# Varying a nanobody against a Clostridium botulinum spore protein

The target is small, acid-soluble spore protein H 1 from Clostridium botulinum.

Target sequence: MDASRASQLINSKASYVYCKGKPVIIKSVDESSKMATVQSVDNGATMIAPLNDIRESGVINNQNS

Starting nanobody (VHH): EVQLVESGGGLVQPGGSLTLSCAASGFRVSTSFMAWYRQAPGKKRELVAYITSGGETNYMDSVKGRFTISRDNAKNSVYLQMNSLRAEDTAVYYCAKHDLTLIDGTDKVETYWGQGTLVTVSS

Modelled complex:
């Protein structure tokens, strides 16, 4: 996911956002390192994830995992 | 003071191997999110591999199966084993530490960078 789009989705619950197939909420974006903080929908834990590991729904839901 | 010092770069033939090292000080690598980035001339810096605080590893697609990130807690160091090197792997390689830092009620990323080590893959 590109940094501009990730920043638009910060705290969004209206979009299905996934990190390695698990649902997350984006909490912050660091453009210089291309890292984000994400909160797991399943357990509420906050973690660091690369933007390249974060995907919107529609890409994942249509085909293979 | 957080410091990261990369070493092990050099000139290597295609198909060759190199091991990059990142000696860390001021913190423990055993509980840290550590990463390797690279920047080729005229290109943006890109994430190559990472190891999470819990020890989970991941790689960019073009290096998967060829590169291995690891850490040695006793030496407080992170390594990047690079095998089957290709010309497109030529870049300055940077070690990075990513911290989760609470700022204004929001957990944000804070990043510390090493100085870089040059890897050249050439015939």
């Amino acid at each position: 996911m590109d940094a501009s789009r990730a920043s638009q989705l910060i705290n969004s619950k209206a979009s299905y956002v996934y990190c390695k197939g698990k649902p997350v909420i984006i909490k912050s974006v660091d453009e210089s390192s291309k890292m984000a903080t994400v909160q797991s929908v399943d357990n509420g834990a906050t973690m660091i994830a690369p933007l390249n590991d974060i995907r919107e729904s529609g890409v994942i839901n249509n085909q293979n995992s | 003071e957080v410091q990261l010092v990369e070493s092990g770069g050099g000139l290597v033939q295609p198909g060759g191997s190199l091991t990059l090292s990142c000696a860390a000080s001021g913190f423990r690598v055993s509980t840290s999110f550590m990463a390797w980035y690279r920047q080729a001339p005229g290109k943006k810096r890109e994430l190559v591999a990472y190891i999470t605080s819990g020890g989970e590893t991941n790689y960019m697609d073009s290096v998967k199966g060829r590169f291995t990130i690891s850490r040695d807690n006793a030496k407080n160091s992170v390594y990047l084993q690079m095998n089957s090197l290709r010309a497109e792997d030529t870049a300055v390689y940077y070690c990075a530490k990513h911290d989760l830092t609470l700022i204004d009620g929001t957990d944000k990323v804070e990043t510390y960078w090493g100085q870089g080590t040059l890897v050249t893959v050439s015939s």

The site lies mostly on the target's strands, where hydrophobic M35, I48 and P50 sit among polar S28, S33, T37 and T46. The target's K20, in a loop, and D53, in a helix, add charge. The nanobody meets this surface with its framework and all three binding loops, CDR1 to CDR3.

Residues are numbered sequentially along each chain, without an antibody numbering scheme. Each step alters the template, the best design so far, and is compared with it. All structures and binding effects here are computed, and none has been checked by experiment.

## Step 1: D99M

What happens when methionine replaces an aspartate in CDR3? The variant ranks about the same, so the template stays. The pose shifts, but the residue remains marginal: aspartate grazes target I48, and methionine grazes target M35.

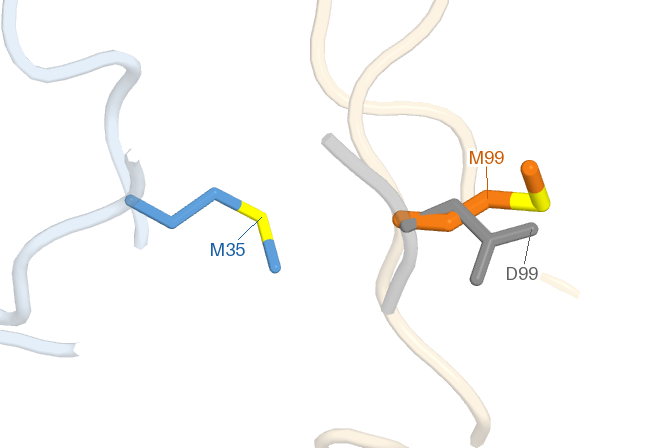
D99M near target M35, with the old binder laid onto the new pose, the old side chain gray, the new one orange and the target residue blue. In every panel, a dashed line is a polar contact in that particular model; the text follows the consensus of the predictions, so the two can differ.

## Step 2: F33L and E56Q

How does a smaller CDR1 side chain fare alongside an uncharged one in CDR2? The pair is expected to reduce affinity sharply and is dropped. Binder F33 rests against target M35 and I48, while binder E56 forms a salt bridge with target K20. Losing either interaction could matter, but the variant has no reliable pose to inspect.

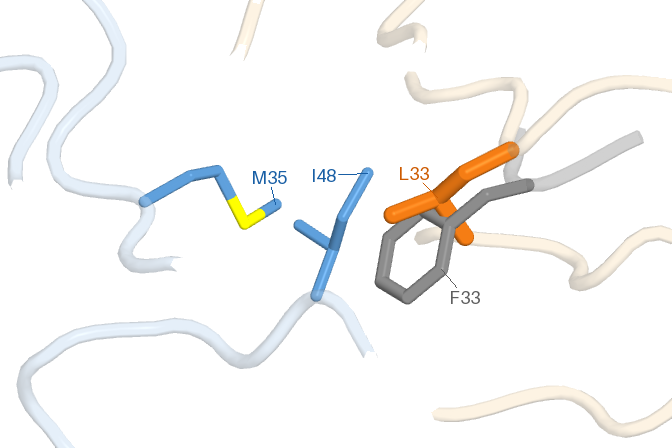
F33L with target M35 and I48.

## Step 3: H98L

Can leucine stand in for this CDR3 histidine? The variant ranks far lower, and histidine stays. Its ring lies against target M35 and I48, and with leucine the model cannot place the binder confidently. Histidine's flat shape or polarity may supply something that hydrophobicity alone does not.

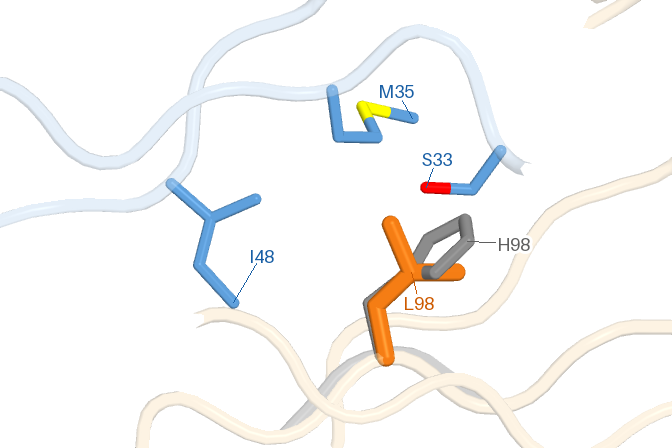
H98L with target S33, M35 and I48.

## Step 4: V109I

What does one extra carbon do at CDR3 position 109? The nanobody is less likely to bind, by the model, so valine is retained. Valine nestles against target M35, A36 and I48. Isoleucine may crowd that space, though its pose is too uncertain to tell.

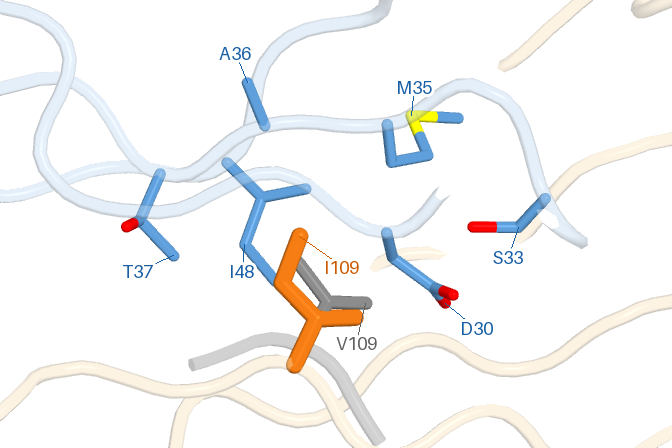
V109I with target D30, M35, A36 and I48.

## Step 5: L100I and D107P

What comes of placing isoleucine and proline in CDR3? The pair is expected to enhance affinity and joins the template. Isoleucine keeps leucine's contacts with target T37, T46 and I48 and adds M47. Proline preserves the backbone hydrogen bonds to target S28 and T37, and extends packing from T46 to K27 and T37.

Nearby, binder V109 trades target I48 for D30, while binder H98 and K108 ease away from target I48 and S28, respectively. Broader packing or a stiffer loop could explain the gain, but this step cannot separate the substitutions.

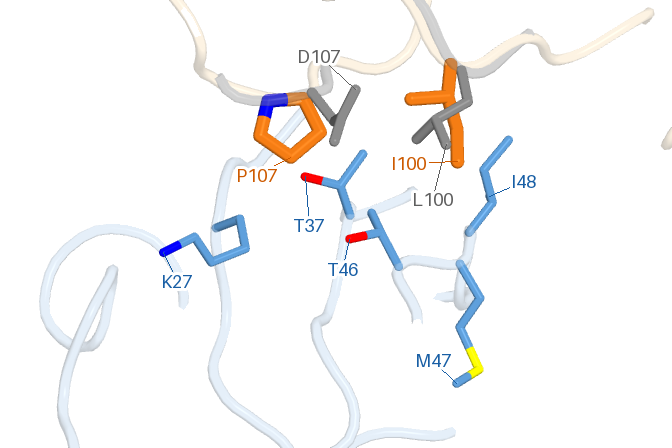
L100I and D107P with target K27, T37, T46, M47 and I48.

## Step 6: N58D

Does a negative charge suit this CDR2 position? The variant ranks slightly higher and becomes the template. Asparagine only brushes target K20, whereas aspartate forms a salt bridge with it. The new charge also sits near target D53, and repulsion there may limit the benefit.

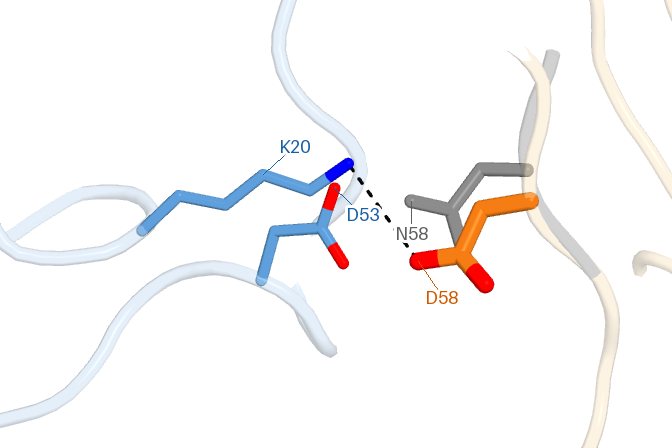
N58D with target K20 and D53.

## Step 7: L102E and K108R

What if CDR3 takes a glutamate and an arginine? Predicted affinity hardly moves, and neither is kept. Position 102 has no lasting target contact either way, and arginine, like lysine, skims target S28 and T37. Binder T111 gains a hydrogen bond to target D30 and contact with S33, to no evident benefit.

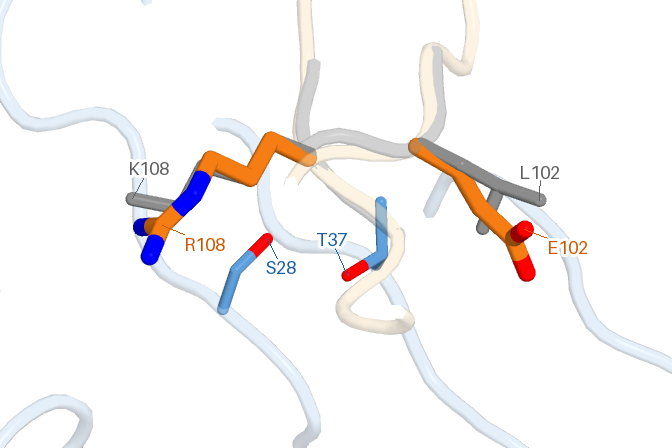
L102E and K108R with target S28 and T37.

## Step 8: T106S

Does this CDR3 threonine's methyl group matter? Serine ranks about level, leaving the template as it is. Threonine's faint touch on target K27 and S28 disappears, which suggests it contributes little.

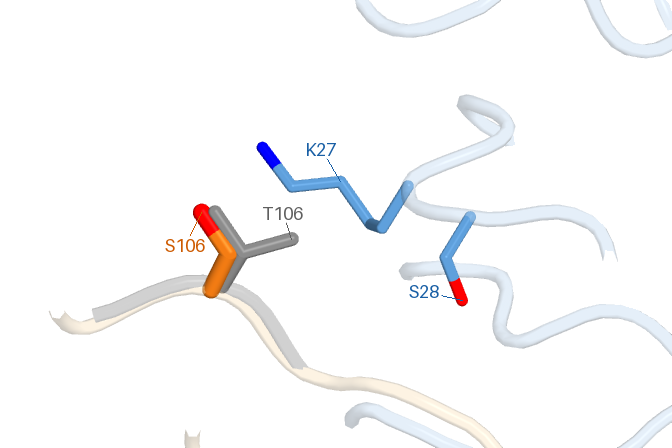
T106S with target K27 and S28.

## Step 9: F33V

Can valine replace the aromatic ring in CDR1? The variant is about as likely to bind, by the model, and phenylalanine stays. The ring covers target M35, I48 and P50 in this template, while valine reaches only I48. The contacts do not explain why that loss is tolerated.

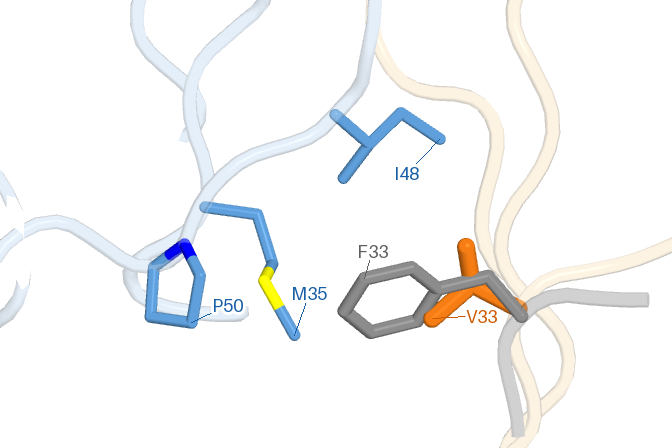
F33V with target M35, I48 and P50.

## Step 10: P107W and V109P

How does CDR3 respond to tryptophan at 107 and proline at 109? The design ranks far lower and is set aside. In the template, P107 hydrogen-bonds through its backbone to target S28 and T37, and V109 sits against target D30, M35 and A36. No dependable pose emerges for the variant, perhaps because added bulk or a relocated proline distorts the loop.

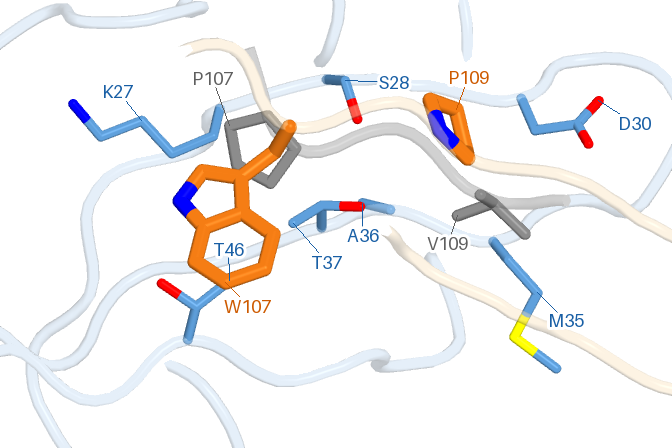
P107W and V109P with target K27, S28, D30, M35, A36, T37 and T46.

## Step 11: I100L

What if CDR3 position 100 returns to leucine? Expected affinity is essentially unchanged, and isoleucine remains. Both touch target T37, T46, M47 and I48, and binder V109 regains target I48. This points to proline as the likelier source of the gain in step 5.

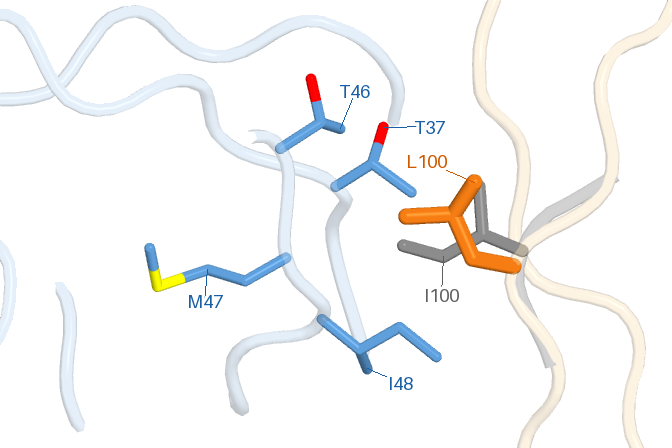
I100L with target T37, T46, M47 and I48.

## Step 12: F33I and P107Y

What about isoleucine in CDR1 with tyrosine in CDR3? This nanobody is much less likely to bind, by the model, and is discarded. Binder F33 normally meets the patch around target M35, and P107 meets target K27, T37 and T46. Their replacements cannot be placed reliably. Since valine is tolerated at 33, suspicion falls on P107Y, though it is not tested alone.

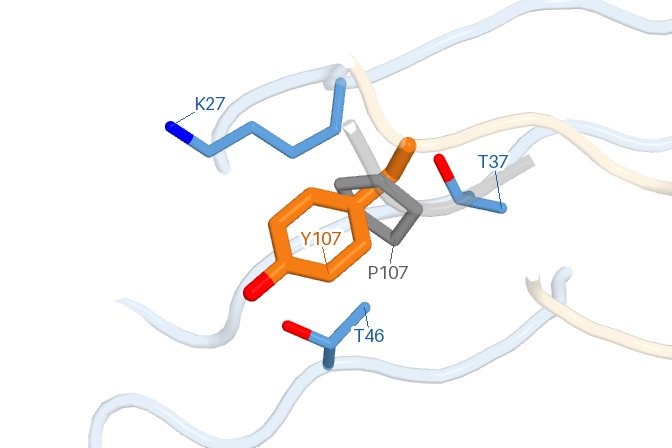
P107Y with target K27, T37 and T46.

## Step 13: F33L and I100N

How does leucine in CDR1 combine with a polar residue in CDR3? The pair is expected to reduce affinity and is not adopted. Leucine holds target I48 but loses M35 and P50. Asparagine hydrogen-bonds to target T46 and keeps I48, giving up T37 and M47. Thinner packing at both positions may outweigh the new hydrogen bonds, which include one from binder T111 to target D30.

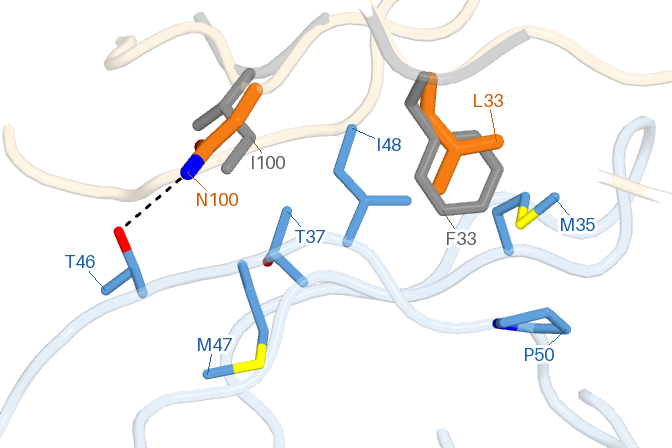
F33L and I100N with target M35, T37, T46, M47, I48 and P50.

## Step 14: L102P and K108R

Does another CDR3 proline, paired with arginine, make a difference? The ranking is much the same, so the template stands. Position 102 still has no steady partner, and arginine adds only a glancing touch on target V29. Binder K44 also comes near the like-charged target K34.

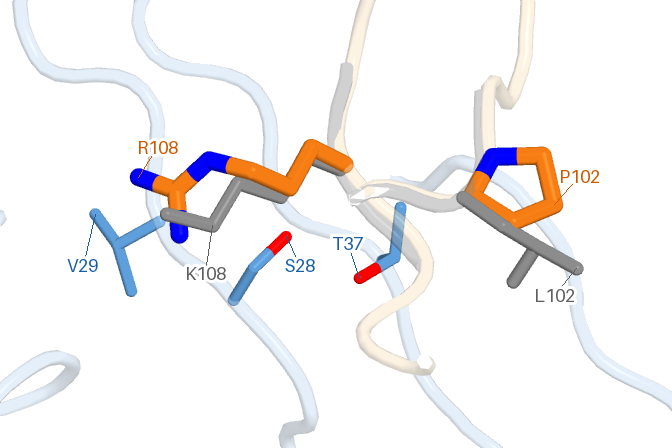
L102P and K108R with target S28, V29 and T37.

## Step 15: I100T and K108R

What if that arginine accompanies threonine at CDR3 position 100? Predicted affinity holds steady, and neither is carried forward. Threonine only grazes target T37, T46 and I48, where isoleucine packs, and arginine stays peripheral. A regained salt bridge between binder E56 and target K20 might compensate.

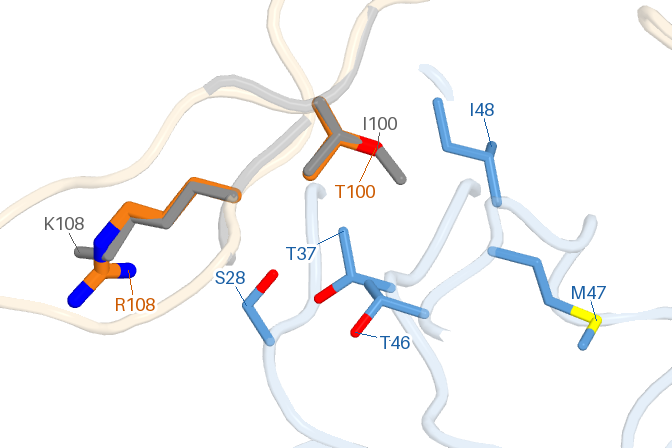
I100T and K108R with target S28, T37, T46, M47 and I48.

## Step 16: D99M and E110K

What follows from replacing two acidic CDR3 residues? The design ranks higher and becomes the template. Contacts do not explain why: position 99 still just brushes target I48, position 110 has no steady partner, and binder I100 loses its packing on target T37. Altered loop charge or shape may be responsible. D99M alone is neutral in the starting design, so E110K or the combination may be what counts.

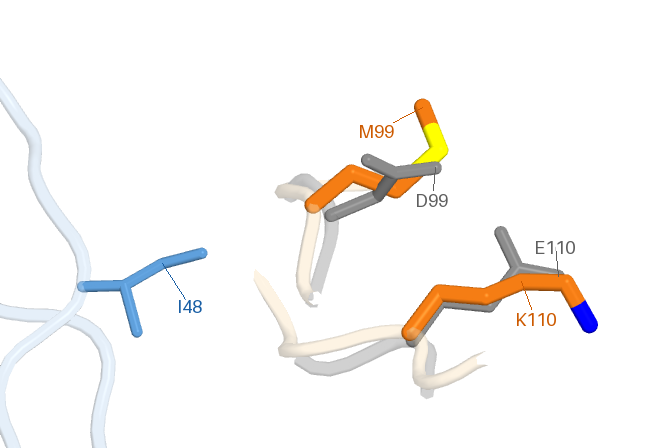
D99M and E110K with target I48.

## Step 17: E56Y

Does tyrosine suit CDR2 position 56? The variant ranks about the same and is not kept. Glutamate has no stable contact in this template, whereas tyrosine lies against target K20 and hydrogen-bonds to it. Binder Y50 loses its own bond to that lysine, so the changes may cancel, even with a new hydrogen bond from binder D61 to target N62.

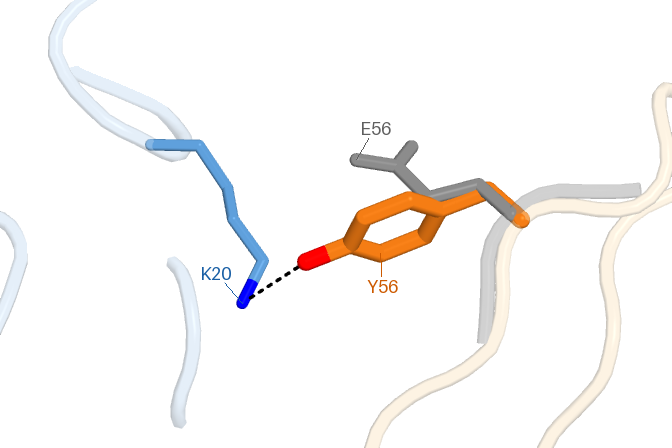
E56Y with target K20.

## The design with N58D, D99M, L100I, D107P and E110K

The best design overall is the template from step 16. It ranks far higher than the starting nanobody, and its interface is predicted with confidence.

Final sequence: EVQLVESGGGLVQPGGSLTLSCAASGFRVSTSFMAWYRQAPGKKRELVAYITSGGETDYMDSVKGRFTISRDNAKNSVYLQMNSLRAEDTAVYYCAKHMITLIDGTPKVKTYWGQGTLVTVSS

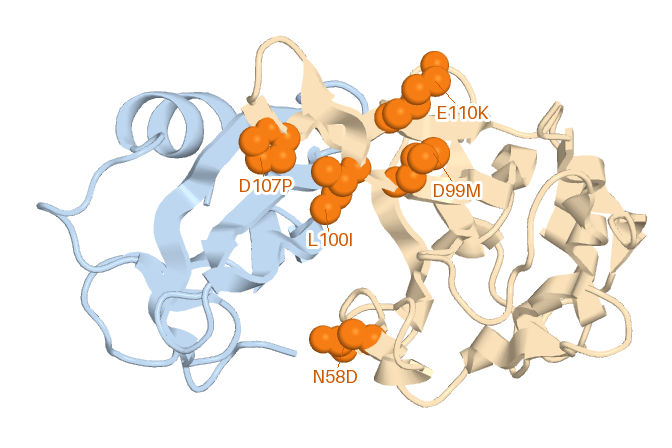
The final complex, with the target pale blue, the binder pale orange and side chains that differ from the start as orange spheres.

## What this target wants from a binder

The predictions favor well-fitted cover over target M35, I48 and P50, supplied by binder F33, L47, H98, I100 and V109. Histidine is preferred to leucine at 98, and valine to isoleucine at 109. Position 33 tolerates valine, and position 100 takes isoleucine or leucine, or threonine alongside K108R. Proline appears to suit 107, where it adds packing and preserves backbone bonds to target S28 and T37.

Around this core, framework residues Y37 and W113 meet target S33, and binder Y50 hydrogen-bonds to target K20 and D53. Aspartate at binder position 58 offers a small predicted gain, and methionine at 99 with lysine at 110 is favored as a pair. The substitutions tried at 102, 106 and 108 make little difference.

Besides H98L and V109I, the model disfavors both pairs containing F33L and both that put a large aromatic residue at 107, although the blame within each pair remains uncertain.